Q: My target is a bacterial dopa 4,5-dioxygenase: MPHFPDYHAHVYFDPEEAEEAGALCKAMKDSLGIAMGRVHSRPVGPHPRGSCQMTIPADRIGEALEWMMLNRGRFTVFCHGNSGNDLADHTAHVMWLGPSEALDISQFLPR

My starting binder is a nanobody: QVQLQESGGGLVQPGGSLRLSCAASGFEISGAILSWVRQAPGEGREWVSTIFGPGDLTYYADSVEGRFTIARDNVKNTLYLLMDSLKSDDTAVYYCARLAVGYGGYATDYWGQGTQVTVSS

The two are predicted to dock like this:
């Protein structure tokens, strides 16, 4: 019984890299058959840069991690599990491919 | 030891065609991630096209899609960019690049020295 039914992987990029990062995400979708979100050229939510979300089912996470190791190039990827607890998912249930970056988690804090 | 060397640039009229070549040494291009990037005078670098791993999936910037074709010849260890319907906006130095697959999250890109493409009447 997996603790995380699925994962998000957020490919981070600078504004001038949006088309190239979009191509990376499309290549991942085309290769693995996983869902691709919008390409956001500016920071949204907790993300420090432009980003594009991939949604990875739990039974595909090993395949997807290997694909990203081989293909992500210079792009940093923030990957996290989805447990239903957004704060934990963005602080504890995390993996970084490449250098980690500061997230804006303020929206997840109790208040 | 990884080297990339571009060639095939030149002066061409609008509507013309060119084929750029990128000879690779020090690694096998089969299955590698390879890109074309261009830089016009006074501009930043602009991504043009990437070919991904096994299966040779190809992707293009909106500005060149439908006009440019990326391809590789594994026998010659050479990457190509076939450029058709050239416009003045395509004038730039064209670089081929290998997106290095890092170990432990560290990655290094390799670049050629570039080849000049000039589109003018």
């Amino acid at each position: 019984m997996p603790h995380f039914p699925d994962y998000h992987a957020h490919v981070y990029f600078d504004p001038e890299e949006a088309e190239e990062a979009g191509a990376l995400c499309k290549a991942m979708k085309d290769s693995l058959g996983i869902a691709m979100g919008r390409v956001h050229s500016r920071p949204v939510g907790p993300h420090p840069r432009g980003s594009c979300q991939m949604t990875i089912p739990a039974d595909r996470i090993g395949e997807a991690l290997e694909w990203m190791m081989l293909n992500r190039g210079r792009f940093t990827v923030f990957c996290h599990g989805n447990s239903g607890n957004d704060l934990a998912d963005h602080t504890a249930h995390v993996m970084w491919l490449g250098p980690s970056e500061a997230l804006d988690i303020s929206q997840f804090l109790p208040r | 030891q990884v080297q990339l060397q571009e060639s095939g640039g030149g002066l061409v009229q609008p509507g013309g065609s060119l084929r750029l070549s990128c000879a690779a040494s020090g690694f096998e291009i089969s299955g590698a991630i390879l890109s074309w990037v261009r830089q016009a005078p006074g501009e930043g670098r602009e991504w043009v096209s990437t070919i991904f791993g096994p299966g040779d999936l190809t992707y293009y910037a909106d500005s060149v899609e439908g006009r440019f074709t990326i391809a590789r010849d594994n026998v010659k260890n050479t990457l190509y960019l076939l450029m058709d319907s050239l416009k003045s906006d395509d004038t730039a130095v064209y670089y081929c690049a290998r997106l290095a697959v890092g170990y432990g999250g560290y990655a290094t890109d390799y670049w050629g020295q570039g080849t000049q493409v000039t589109v003018s009447s």

Where do they meet?

A: The structures and binding effects that follow are all computed, not measured. Numbering runs sequentially along each chain, without an antibody scheme. The site covers a helical stretch of the target from Glu19 to Ser31, plus helical Leu70 and Asn71 and loop residues Gly73 and Arg74.

The binder's framework Trp47 rests on target Glu19, Glu20 and Ala23, while its Asp62 makes a backbone hydrogen bond with Glu19 despite their like charges. Ile33 in CDR1 and Phe52 and Tyr59 in CDR2 supply the other main contacts.

Q: Ala100 in CDR3 grazes target Gly73. Is binding diminished in the A100G mutant?

A: No, it is predicted to be enhanced. Gly100 only brushes target Gly73 and Arg74, so contacts explain little; backbone flexibility may help. This mutant becomes the template, the best design so far, on which new edits are made.

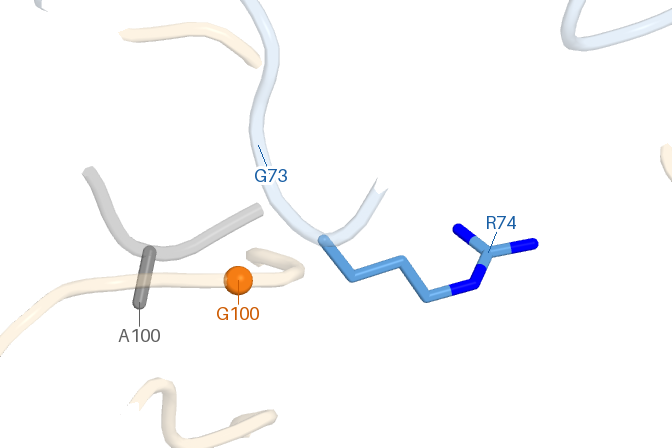
A100G near target Gly73 and Arg74, with the old side chain gray, the new residue orange and target residues blue. Dashes in these pictures mark polar contacts in a single prediction; a bond that most other predictions lack is treated as absent in the text.

Q: Should I expect G100T, at that same light contact, to leave binding intact or change it?

A: Expect a change for the worse. Threonine skims only target Gly73, and its branched side chain may restrict the loop. Gly100 stays.

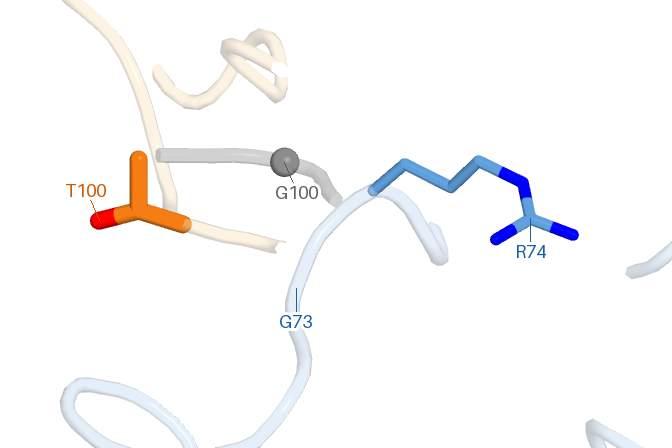
G100T beside target Gly73 and Arg74.

Q: Binder Phe52 lies against target Ala23, Leu24 and Ala27. Quick check on F52N: gain, loss, or wash?

A: A large predicted loss, with no reliable bound arrangement. A small polar amide probably cannot cover this hydrophobic patch as the ring does.

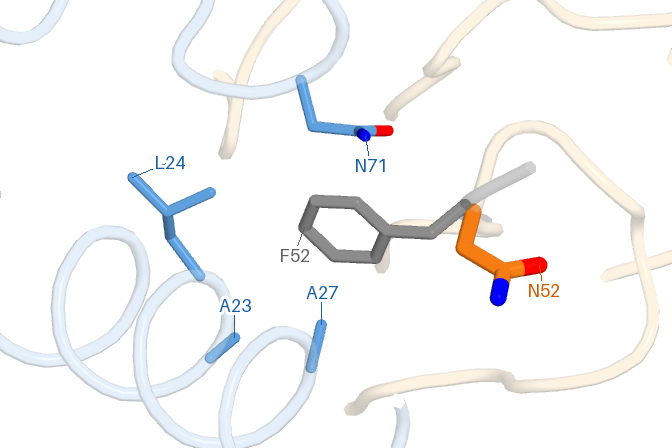
F52N overlaid on the template's pose, with target Ala23, Leu24, Ala27 and Asn71.

Q: Binder Tyr59 contacts target Ala23, Lys26 and Ala27 and hydrogen-bonds to Asp30. Does Y59Q sacrifice binding strength?

A: No, predicted strength is roughly preserved. Glutamine keeps only Ala23 and Lys26, but binder Gly53 gains a backbone hydrogen bond to target Asn71, and binder Leu57 settles against Ala27, perhaps compensating. The template keeps tyrosine.

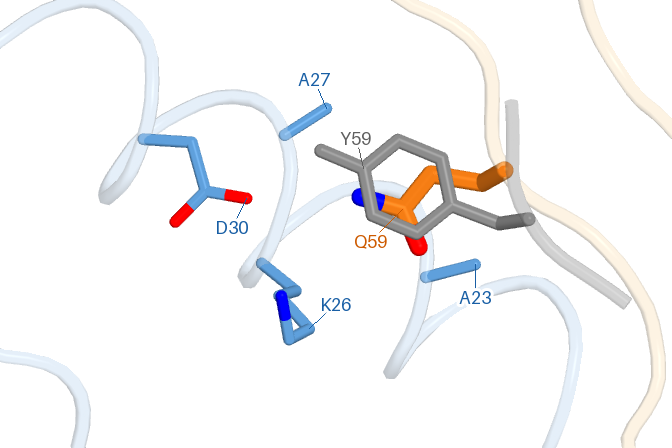
Y59Q with target Ala23, Lys26, Ala27 and Asp30.

Q: Binder Ile33 leans on target Asn71, and Tyr59 bonds to target Asp30. Give a verdict on I33N with Y59F: tighter, looser, or the same?

A: Much looser in the prediction, and the binder shifts. Asn33 hydrogen-bonds to Asn71, while Phe59 keeps tyrosine's packing but lacks the hydroxyl for Asp30. Neither edit can be blamed alone.

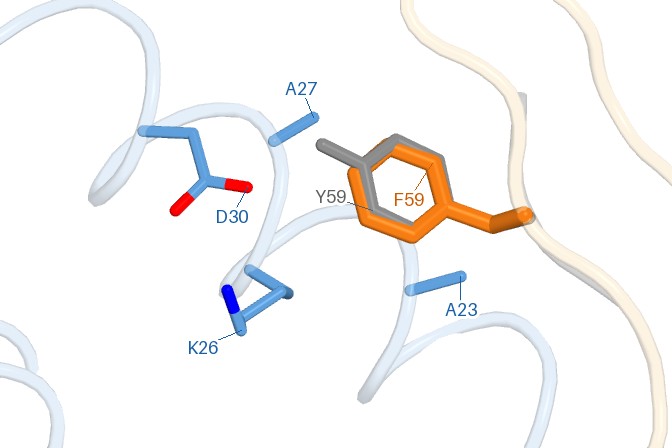
Y59F with target Ala23, Lys26, Ala27 and Asp30.

Q: Back at Phe52, over target Ala23, Leu24 and Ala27, is there any binding benefit from F52V?

A: None. It is a severe predicted liability, leaving no dependable placement. Valine is hydrophobic but probably too short to span the patch.

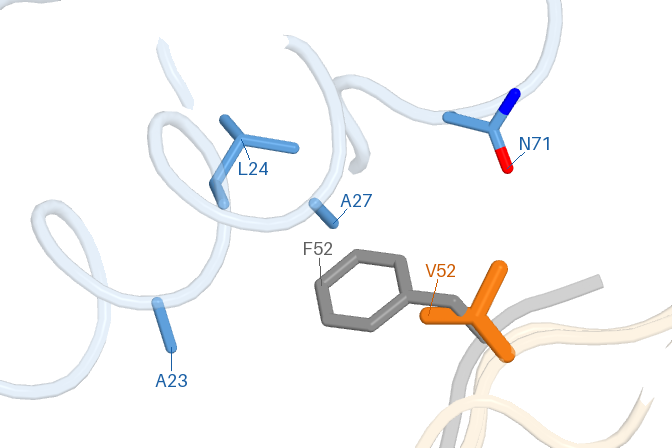
F52V overlaid on the template's pose, with target Ala23, Leu24, Ala27 and Asn71.

Q: Leu57 in CDR2 brushes target Ala27, Asp30 and Ser31, and Gly100 skims the target loop. Is binding diminished with L57T plus G100Y?

A: Yes, greatly, by prediction, and no convincing complex forms. Tyrosine may crowd the loop, or threonine may cover the helix poorly; the effects cannot be separated.

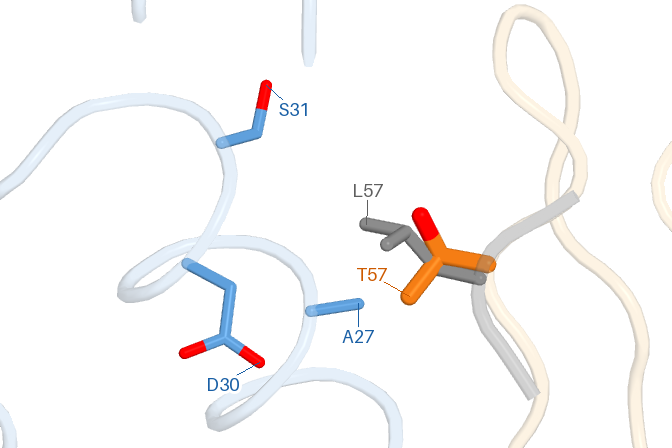
L57T with target Ala27, Asp30 and Ser31.

Q: Phe52 covers the hydrophobic patch, while Leu99 in CDR3 just reaches target Glu20, Gly73 and Arg74. Should F52I with L99D leave binding intact or change it?

A: Expect a change, much for the worse, with no clear binding position. Losing the ring could be responsible, as could putting a negative charge near Glu20.

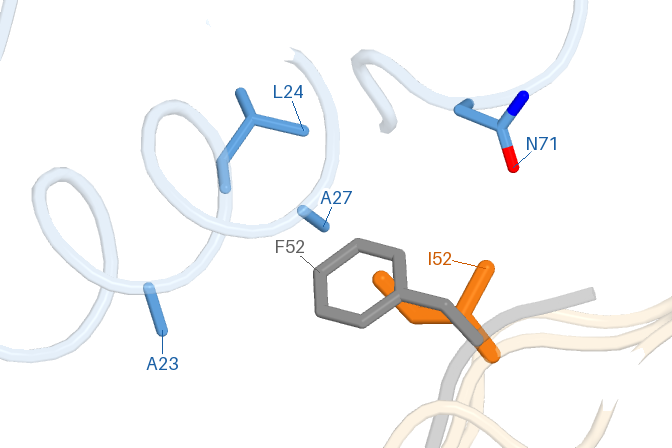
F52I overlaid on the template's pose, with target Ala23, Leu24, Ala27 and Asn71.

Q: Binder Tyr59 touches both Lys26 and Asp30 on the target. Is Y59R a gain, loss, or wash?

A: A large predicted loss. Arginine keeps the packing and forms a salt bridge with Asp30, while binder Gly53 bonds to target Asn71 and Leu57 rests on target Ala27. But the new positive charge sits near Lys26, and repulsion may outweigh those gains.

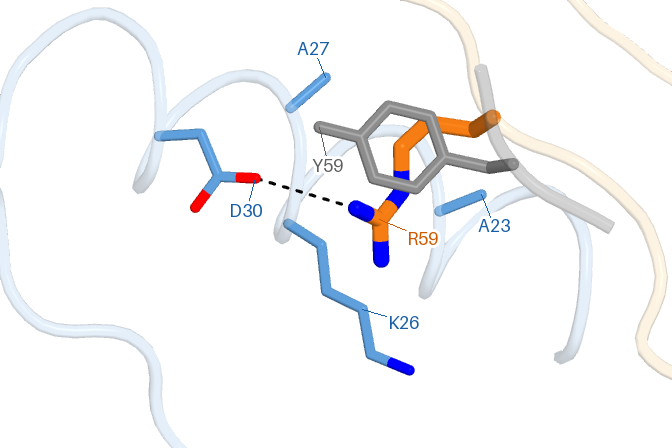
Y59R with target Ala23, Lys26, Ala27 and Asp30.

Q: Binder Leu57 only grazes target Ala27, Asp30 and Ser31. Does L57H sacrifice binding strength?

A: Yes, predicted strength drops. Histidine presses against Asp30, so closer contact is not necessarily better. The contacts offer no clear reason.

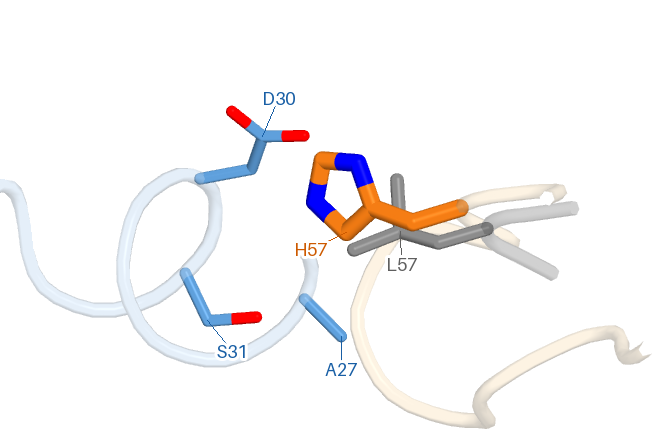
L57H with target Ala27, Asp30 and Ser31.

Q: Binder Leu99 sits loosely by target Glu20, Gly73 and Arg74. Your verdict on L99F: tighter, looser, or the same?

A: About the same, as modelled. Phenylalanine meets those residues just as lightly, suggesting that hydrophobic bulk offers little among these charges. The template is unchanged.

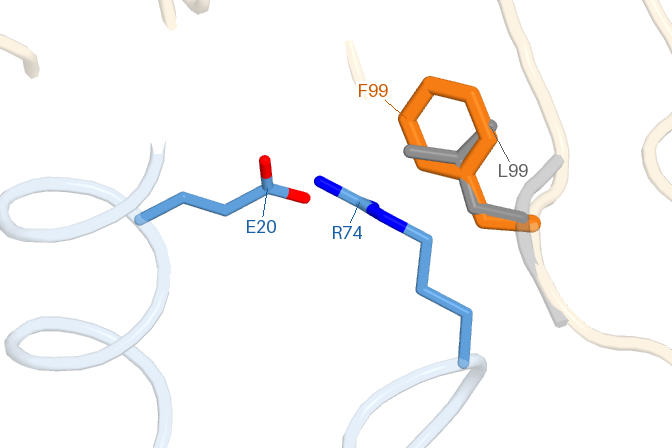
L99F with target Glu20 and Arg74.

Q: Any binding benefit from F52M, replacing the ring on target Ala23, Leu24 and Ala27?

A: None. It is a major computed liability, and the binder's placement becomes uncertain. Methionine is long and hydrophobic, so the ring's flat, rigid shape may be what matters.

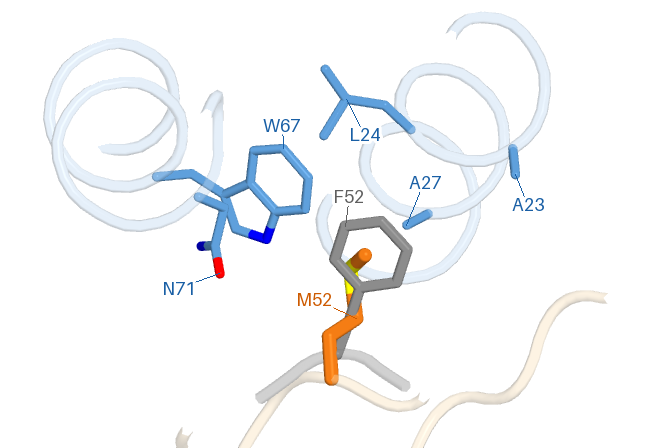
F52M with target Ala23, Leu24, Ala27, Trp67 and Asn71.

Q: Binder Ile33 rests against target Asn71. Is binding diminished in the I33R mutant?

A: No, it is predicted to be about the same. Arginine contacts Asn71, hydrogen-bonds to its backbone and forms a salt bridge with target Glu20; binder Gly53 also bonds to Asn71. The cost of immobilizing and dehydrating arginine may cancel these gains. The edit is not kept.

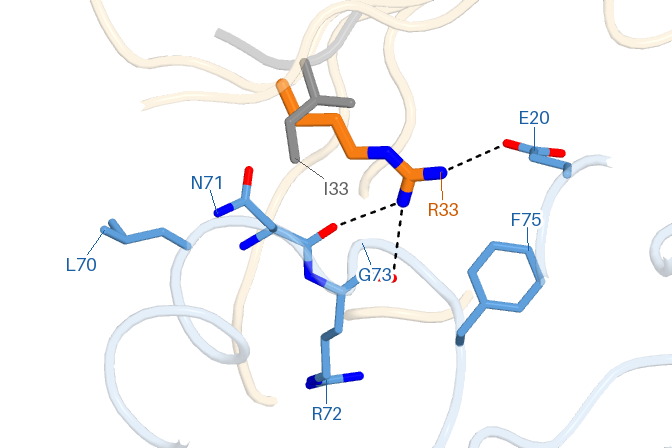
I33R with target residues including Glu20, Leu70, Asn71 and Gly73.

Q: Should I expect F52S, removing the ring from the target's hydrophobic patch, to leave binding intact?

A: No, expect a sharp change for the worse. No trustworthy complex emerges, probably because small, polar serine leaves the patch uncovered.

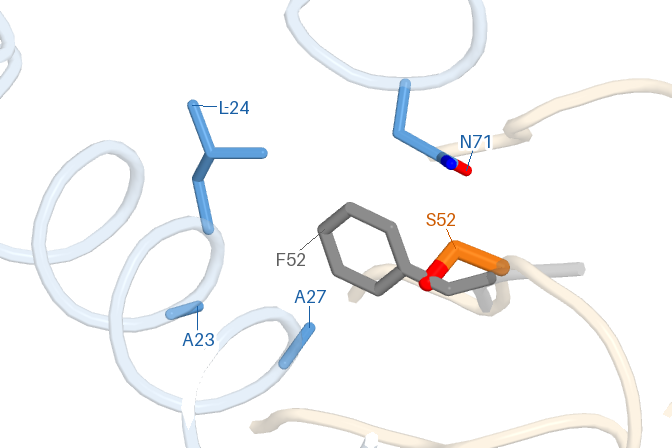
F52S overlaid on the template's pose, with target Ala23, Leu24, Ala27 and Asn71.

Q: Binder Tyr59 spans target Ala23, Lys26, Ala27 and Asp30. Quick check on Y59G: gain, loss, or wash?

A: A heavy predicted loss, with no well-defined docking. Glutamine retains some packing here, whereas glycine has no side chain to offer, which may explain the difference.

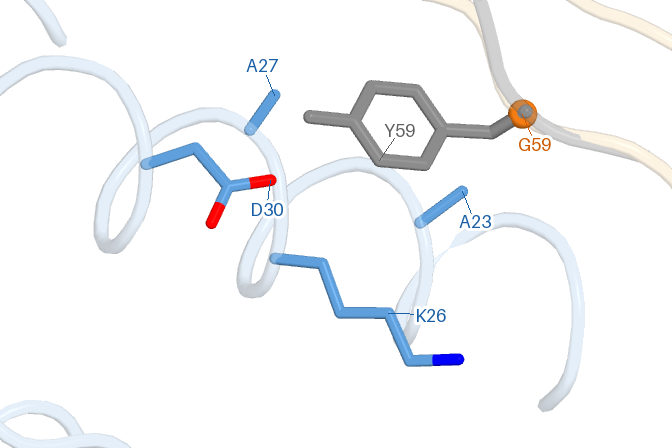
Y59G overlaid on the template's pose, with target Ala23, Lys26, Ala27 and Asp30.

Q: Binder Leu99 makes only glancing contact with target Glu20, Gly73 and Arg74. Does L99R sacrifice binding strength?

A: No, predicted strength improves. Arginine forms a salt bridge with Glu20 and lies against Arg74. The attraction and packing apparently outweigh repulsion between the arginines. L99R joins A100G in the template.

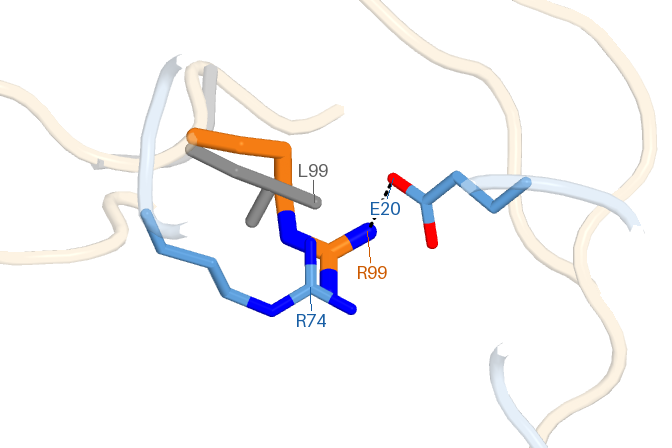
L99R with target Glu20 and Arg74.

Q: In this template, Ile33 touches target Asn71, and Phe52 touches target Ala23, Leu24, Ala27 and Asn71. Is I33N with F52Y tighter, looser, or the same?

A: Tighter, by prediction. Asn33 hydrogen-bonds to Asn71, and Tyr52 keeps an aromatic ring on Leu24 and Ala27. Neither earns sole credit, especially as I33N makes that bond in the unfavorable pairing with Y59F too. Both edits enter the template.

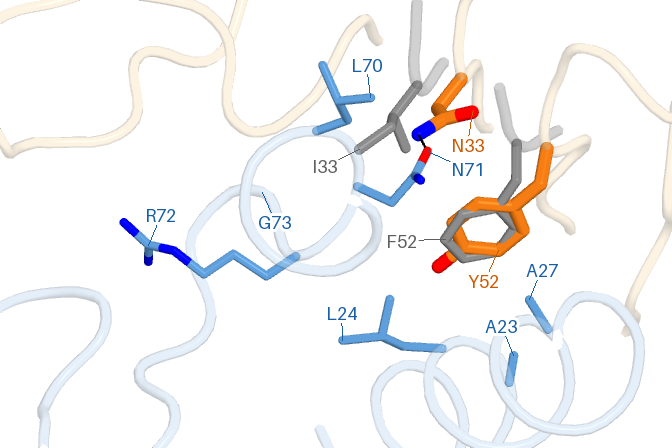
F52Y and I33N with target residues including Ala23, Leu24, Ala27 and Asn71.

Q: Leu34 in CDR1 has no consistent target contact, while Tyr52 covers target Leu24 and Ala27. Any binding benefit from L34M with Y52N?

A: None. The pair is a serious predicted liability, without a credible bound position. Ring loss is the likely cause, given F52N, though L34M may contribute.

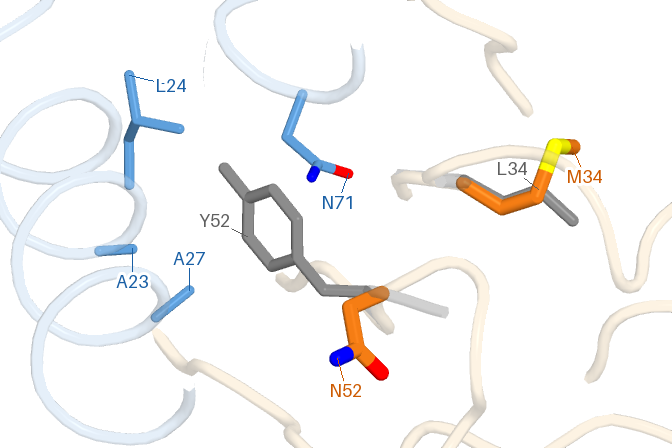
Y52N and L34M overlaid on the template's pose, with target Ala23, Leu24, Ala27 and Asn71.

Q: Gly55 in CDR2 makes no lasting contact with the target. Is binding diminished in the G55T mutant?

A: No, it is computed to be essentially unchanged. Threonine does not engage the target either, which probably explains this. The template keeps glycine.

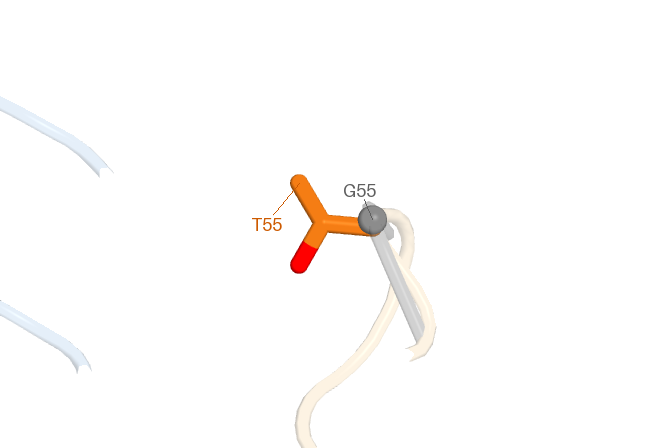
G55T, with no target residue close enough to draw.

Q: Which design is best overall?

A: The one carrying I33N, F52Y, L99R and A100G. It is predicted to bind far better than the starting nanobody, with a confidently modelled interface.

Its sequence is: QVQLQESGGGLVQPGGSLRLSCAASGFEISGANLSWVRQAPGEGREWVSTIYGPGDLTYYADSVEGRFTIARDNVKNTLYLLMDSLKSDDTAVYYCARRGVGYGGYATDYWGQGTQVTVSS

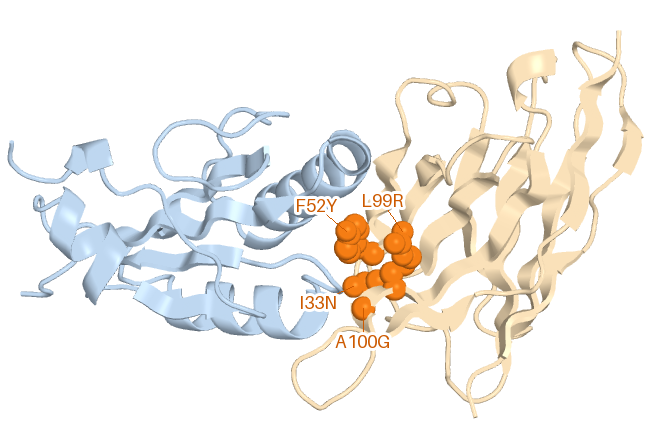
The final complex, with the target pale blue, the binder pale orange and side chains that differ from the start as orange spheres.

Q: What does this target want from a binder?

A: Above all, the predictions favor an aromatic ring at binder position 52, over target Leu24 and Ala27. At 59 they favor a sizeable uncharged polar residue, tyrosine or glutamine, along target Ala23 and Lys26. Arginine suits 99, where it reaches target Glu20, and glycine suits 100. Position 33 is more tolerant, with asparagine bonding to target Asn71 and faring well alongside Tyr52. Framework Trp47 and Asp62 hold their contacts around target Glu19, though no edit tests them.

The predictions argue against nonaromatic residues at 52, arginine or glycine at 59, histidine at 57 and threonine at 100. They also show that a new salt bridge is no guarantee: on this surface, one can accompany a gain, a wash or a large loss.